The target is the phosphohistidine phosphatase SixA from an unclassified Kangiella. Its binding site is a largely helical patch, bordered by loops, where nonpolar side chains lie among charged ones.

Target sequence: MIIRIMRHGDAPLISGQRQLSDTGIAEAGAMAQWLSSRQSFQAMLVSPLLRAQQTANEIESVTKSQYIRLDENLLKPESDPRIATSYFEALEYSSILLVSHMPLVVNLLEAWLPGQGRYFPTAAVAELEISERGVKLLSFTSPANIDSSL

Starting minibinder, 68 residues: MSERERRLFFRFLRLVRAYLDIREEAKKKNSEIYRKYLKEVKKLLEKLFKKNPEFREFFRPILKAALF

Here is the predicted structure of the unmutated complex.
Amino acid sequence: MIIRIMRHGDAPLISGQRQLSDTGIAEAGAMAQWLSSRQSFQAMLVSPLLRAQQTANEIESVTKSQYIRLDENLLKPESDPRIATSYFEALEYSSILLVSHMPLVVNLLEAWLPGQGRYFPTAAVAELEISERGVKLLSFTSPANIDSSL
Amino acid sequence: MSERERRLFFRFLRLVRAYLDIREEAKKKNSEIYRKYLKEVKKLLEKLFKKNPEFREFFRPILKAALF
């Protein structure tokens, strides 16, 4: 099973509401191009918060592969990573993209790979492989290092 | 054990783990949201057994141990 953990794009307060900046839109677009070069995913699970939804919108505008998009409350910033990891591993998809926030993205990575939790730049993606042999970090990519990850 | 049986066993263990973890949180927090996730995991377990009826006896002791 392939799981990709993504932090939403840059999202400052705009009129009292966190939403993607022009930089955040550009970051999401760059990572969507990078995601298109990877193995496709069967489902995109997205936090219901606006900044994650907007990030997912940019991904959909760029990606051409067929997948389902689902809102997922377990991807909210303060969700329990133990419950979230248990649930996502149990899904019947062979590959999924999770669109979420700090601190949860760090806590998901740490829960799947103890000692590997790290800061996620905005729009960064951690790509994991989960199998009967364990969990393996395949890549950690952000808009700043797309070319070096290829 | 065959490669197919190993993959089915791994799939079953992930489902049982998810069921137990979510059930514990649903009881603690009395959360309708967690009950929805519990119902979904239960459906996935039933689908696994429906698709693989020849493995039902293989999983039965583990399912009993996990639920009791």

Every structure and binding effect described here is computed, not measured.

The binder's first helix runs along the target from Glu132 past Ala90 and Ser86 to Arg82, while its second helix reaches from the target's Glu72 across Tyr87 to Glu92. Each mutant is made from, and compared with, the best design so far, called the reference.

The binder with F10W, Y37A and L44I is a weaker predicted hit than the reference, here the starting design. Before the swaps, Phe10 rests on the target's Ser131 and Glu132, and Leu44 on its Glu92. The binder's Tyr37 hydrogen-bonds to target Glu72 and covers Leu74 and Tyr87. The mutant cannot be placed reliably on the target, and no single swap can be blamed.

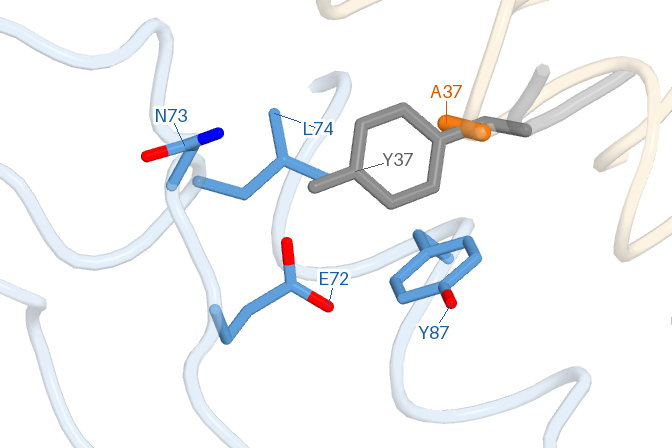
Y37A beside target Glu72, Leu74 and Tyr87, with the old side chain gray, the new one orange and target residues blue. Each close-up shows one of several predicted models, with close polar atoms joined by dashes; the description keeps to bonds found in a majority of the models.

Carrying R17M, A18L and L44P, the binder forms a far weaker modelled interaction than the reference. Methionine cannot keep Arg17's salt bridge to target Glu89, and leucine adds bulk where Ala18 meets target Ser86. Proline, lacking a backbone NH, may also disrupt the second helix. No dependable bound structure emerges to separate these possibilities.

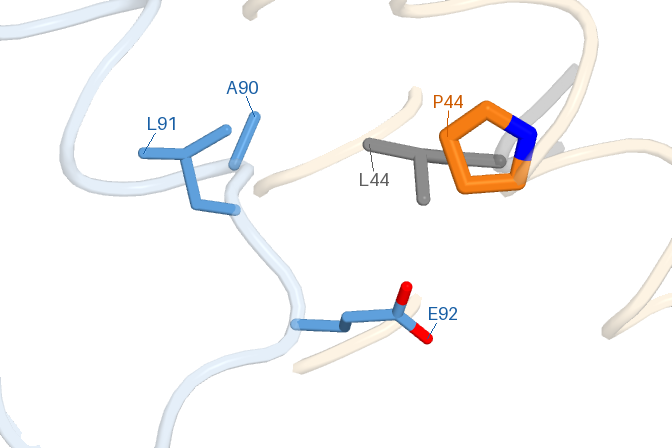
L44P, overlaid on the reference pose, near target Ala90, Leu91 and Glu92.

R17Y, D21S and Y37Q together are predicted to reduce affinity sharply. In the reference, Arg17 and Asp21 both hydrogen-bond to target Ser86 and pair with its neighbors Glu89 and Arg82, respectively. The mutant's position is uncertain, but removing both charges along with the ring at 37 plausibly sacrifices too much at once.

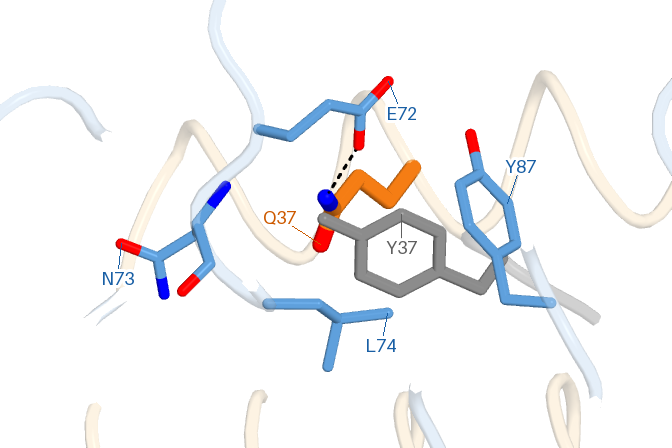
Y37Q next to target Glu72, Asn73, Leu74 and Tyr87.

With F10L, R14F and A18F, the binder is a far weaker computed hit than the reference. Phenylalanine cannot reproduce Arg14's hydrogen bond to the backbone of target Glu89, and a ring at 18 may crowd target Ser86. Without a trustworthy complex, both explanations remain inferences.

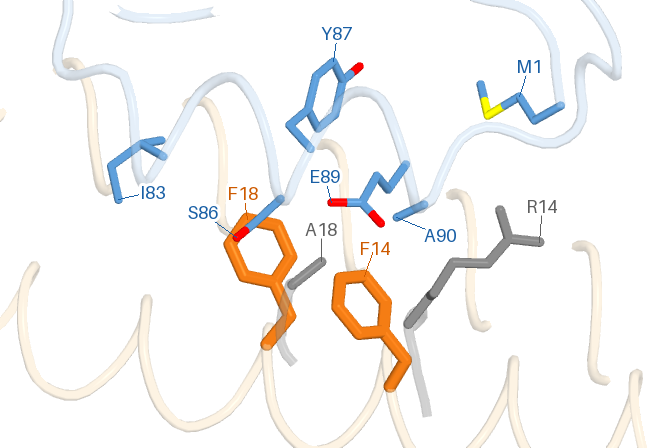
R14F and A18F with target Ser86, Tyr87, Glu89 and Ala90.

The mutant carrying F10L, R17M and E25N is expected to interact far more weakly than the reference. The binder's Glu25 has mixed surroundings: it touches target Ile83 and forms a salt bridge with Arg82, but lies near the negative Asp80. Asparagine removes attraction and repulsion alike, while R17M gives up another salt bridge. No clear binding mode remains.

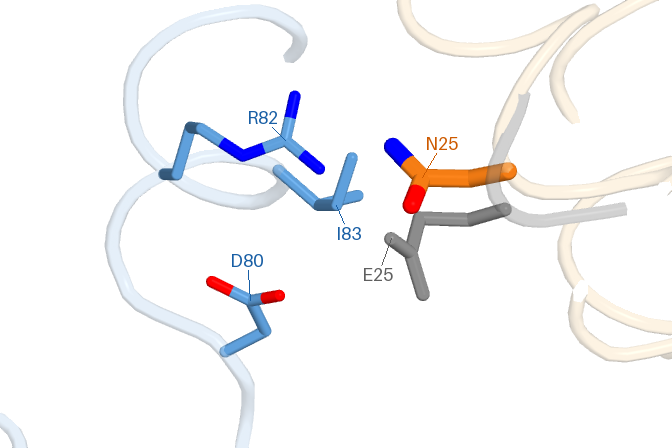
E25N, superimposed on the reference pose, by target Asp80, Arg82 and Ile83.

L15I, D21P and Y34D are predicted to lower affinity greatly. In the reference, Leu15 sits against target Ala90 and Tyr34 against target Ile83. The new contacts are unresolved, though a proline within the first helix and a charge facing nonpolar Ile83 are both plausible liabilities.

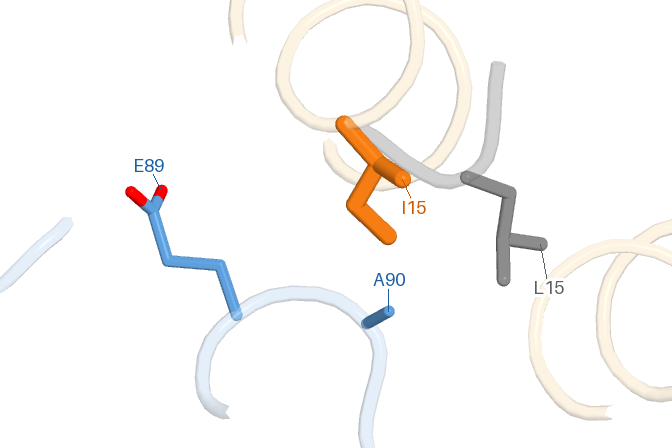
L15I opposite target Glu89 and Ala90.

The binder with F10W, E25A and Y37A is a stronger predicted hit and becomes the reference. Trp10 still lies on the target's Ser131 and Glu132. Ala25 keeps contact with target Ile83, shedding both the bridge to Arg82 and the like charge near Asp80. Ala37 touches only target Tyr87, but the binder's Ile33 now reaches target Asn73 and Leu74, and its Tyr34 also meets Leu74. The binder's Arg17 loses its polar bonds.

F10W and Y37A fare poorly alongside L44I, so the difference lies in adding E25A, keeping Leu44, or both. Relieved repulsion and a closer fit of the second helix are reasonable readings, but no swap earns the credit alone.

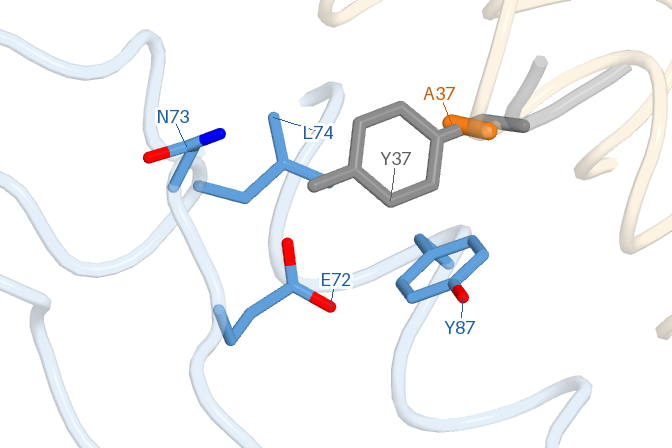
Y37A among target Glu72, Asn73, Leu74 and Tyr87.

Carrying R6S, R17Y and Y34F, the binder forms a far weaker computed interaction than the new reference. Arg6 only grazes target Glu132, Arg17 is similarly loose against target Ser86 and Glu89, and phenylalanine retains Tyr34's ring. These contacts do not explain so large a drop, and the mutant has no reliable placement.

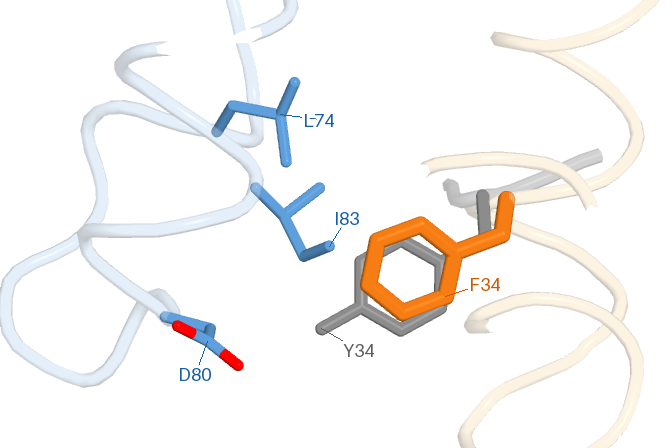
Y34F, laid over the reference pose, with target Leu74, Asp80 and Ile83.

Y34N alone is predicted to reduce affinity severely. The binder's Tyr34 spans the target's Leu74 and Ile83, and with asparagine no convincing complex forms. A short polar side chain probably cannot cover these nonpolar residues.

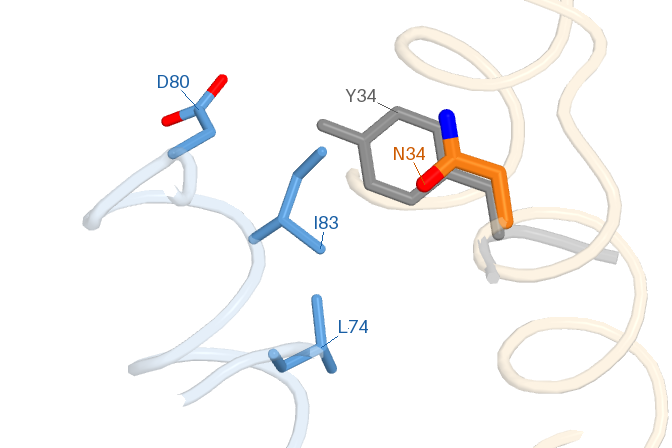
Y34N near target Leu74, Asp80 and Ile83.

The V41A mutant is a far weaker modelled hit than the reference. Val41 presses against target Tyr87, and trimming it to alanine leaves the binder without a well-defined position. The valine's branches likely fill an important space beside that ring.

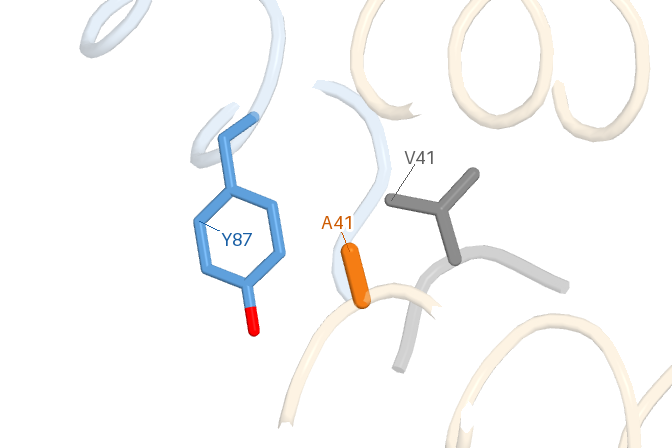
V41A facing target Tyr87.

With D21E, the predicted interaction roughly matches that of the reference, so the swap is not kept. Glutamate preserves the hydrogen bond to target Ser86, though not aspartate's packing against it. Either acid appears to serve here.

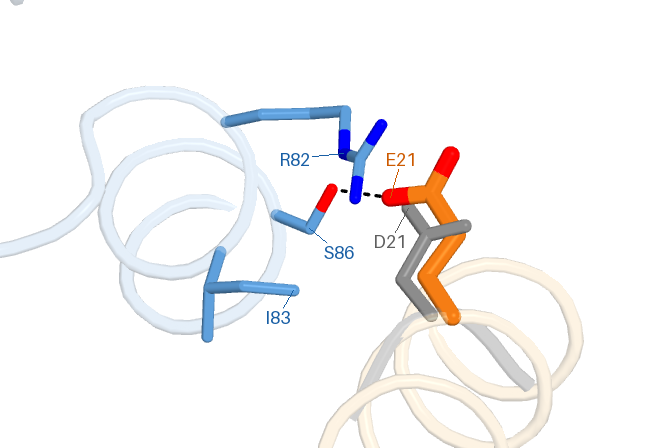
D21E alongside target Arg82, Ile83 and Ser86.

R14Q, compared with the reference, is predicted to reduce affinity. Arg14 lies against target Glu89 and hydrogen-bonds to its backbone, whereas Gln14 only brushes Glu89 and Ala90. The binder's Arg11 also loses its bond to the backbone of target Leu91 and its contact with Glu92, although binder Lys47 gains packing on Glu92. Glutamine can donate hydrogen bonds, but seems to lack the reach.

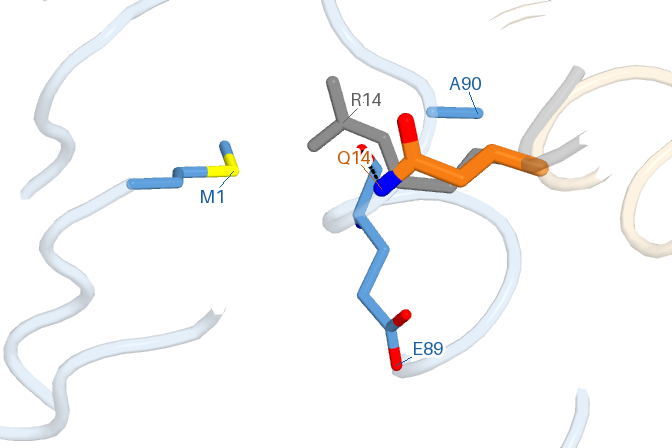
R14Q with target Met1, Glu89 and Ala90.

The binder with L15A is a weaker computed hit than the reference. Leucine covers target Ala90, which alanine scarcely reaches, and the binder's Leu44 shifts from target Leu91 to Ala90. Because that target side chain is so small, the binder probably has to supply the bulk.

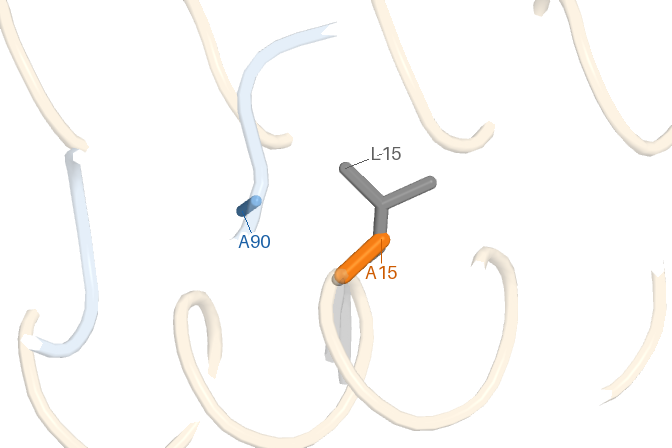
L15A across from target Ala90.

Carrying L15F, Y34W and A37Y, the binder is expected to interact far more weakly than the reference. Each swap enlarges a residue already in contact: Leu15 with target Ala90, Tyr34 with target Leu74 and Ile83, and Ala37 with target Tyr87. Crowding is plausible, but the modelled complex is too uncertain to locate it.

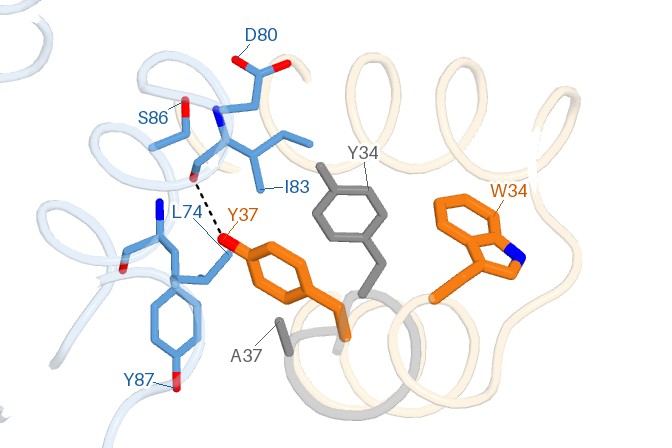
A37Y and Y34W around target Leu74, Ile83 and Tyr87.

L15Y by itself is predicted to cut affinity steeply. Leucine's contact with target Ala90 gives way to no credible bound arrangement. Taken with L15A, this suggests a space that alanine underfills and a rigid aromatic ring overfills.

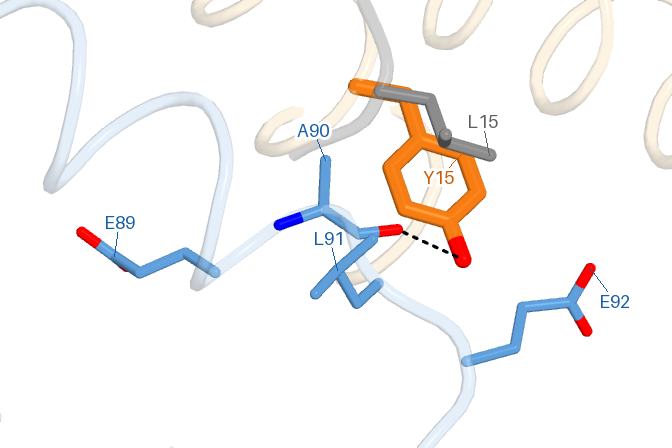
L15Y beside target Glu89, Ala90, Leu91 and Glu92.

The E40T mutant is a stronger predicted hit and becomes the reference. Both Glu40 and Thr40 lean on target Tyr87, so the contacts alone do not explain the gain. A compact, uncharged side chain may be easier to shield from water beside the ring.

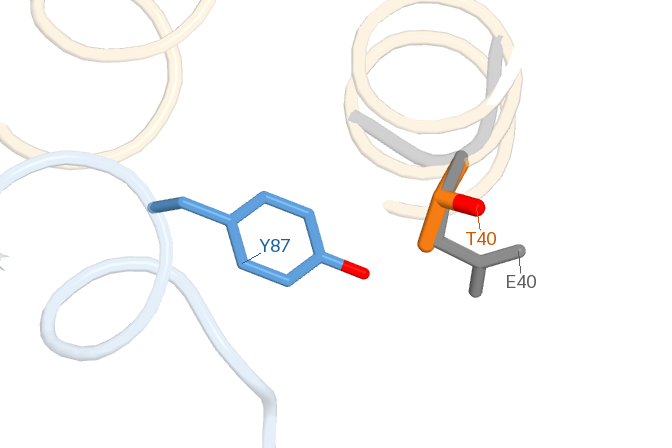
E40T next to target Tyr87.

Carrying I33T, the binder forms a stronger modelled interaction than the reference, and this swap is carried forward too. Thr33 retains isoleucine's packing against target Asn73 and Leu74 and adds a hydrogen bond to Asn73. Its methyl and hydroxyl groups seem well matched to a partly nonpolar, partly polar surface.

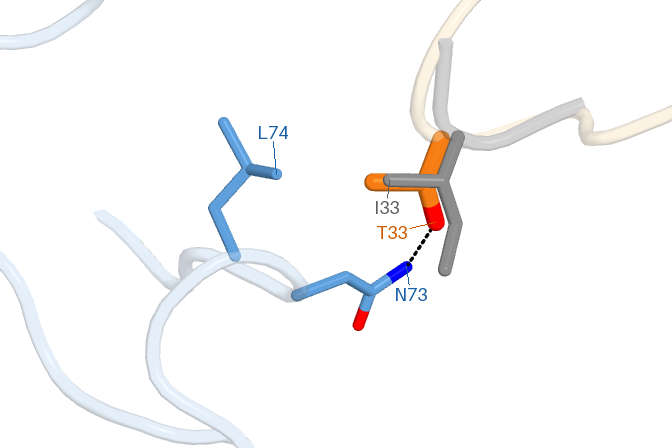
I33T with target Asn73 and Leu74.

L15A, made in this updated reference, is predicted to reduce affinity. Alanine again makes only glancing contact with target Ala90. The binder's Arg11 trades its backbone hydrogen bonds with target Ala90 and Leu91 for a salt bridge to Glu92, and binder Thr33 loses its bond to target Asn73. Leu15 may therefore help seat both helices.

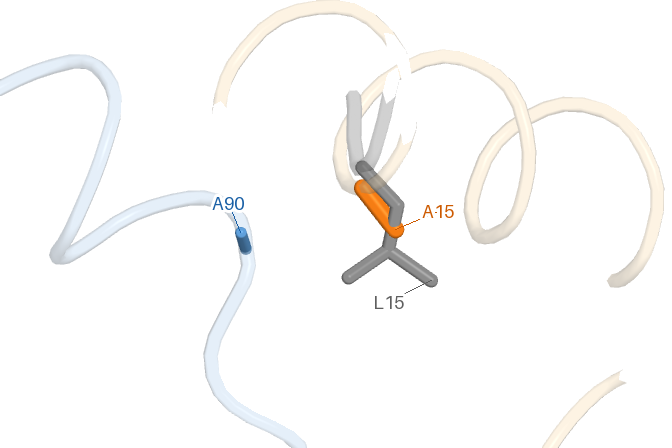
L15A opposite target Ala90.

The best design overall carries F10W, E25A, I33T, Y37A and E40T. It is predicted to bind far better than the start, with a confidently modelled interface.

Final sequence: MSERERRLFWRFLRLVRAYLDIREAAKKKNSETYRKALKTVKKLLEKLFKKNPEFREFFRPILKAALF

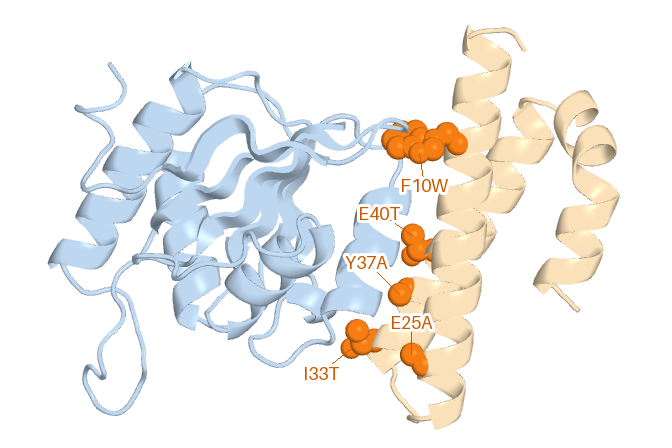
The whole final complex, with the target pale blue, the binder pale orange and side chains that differ from the start as orange spheres.

The predictions favor a binder that covers the target's Leu74, Ile83, Tyr87 and Ala90 with closely sized side chains. Single swaps give the clearest support to leucine at binder position 15, tyrosine at 34 and valine at 41. Among polar contacts, they favor a long donor, arginine, at 14 to reach the backbone of target Glu89, and accept either acid at 21 opposite target Ser86. Threonine is preferred to isoleucine at 33, where it bonds to target Asn73, and to glutamate at 40, beside target Tyr87. The binder's Trp10, Ala25 and Ala37 are supported only as a group.

The predictions argue against shrinking the binder's Leu15 or Val41, placing an aromatic ring at 15, shortening Arg14, or putting a small polar residue at 34. Prolines within the helices and added bulk at 18 also look unfavorable, though that evidence comes only from combined swaps.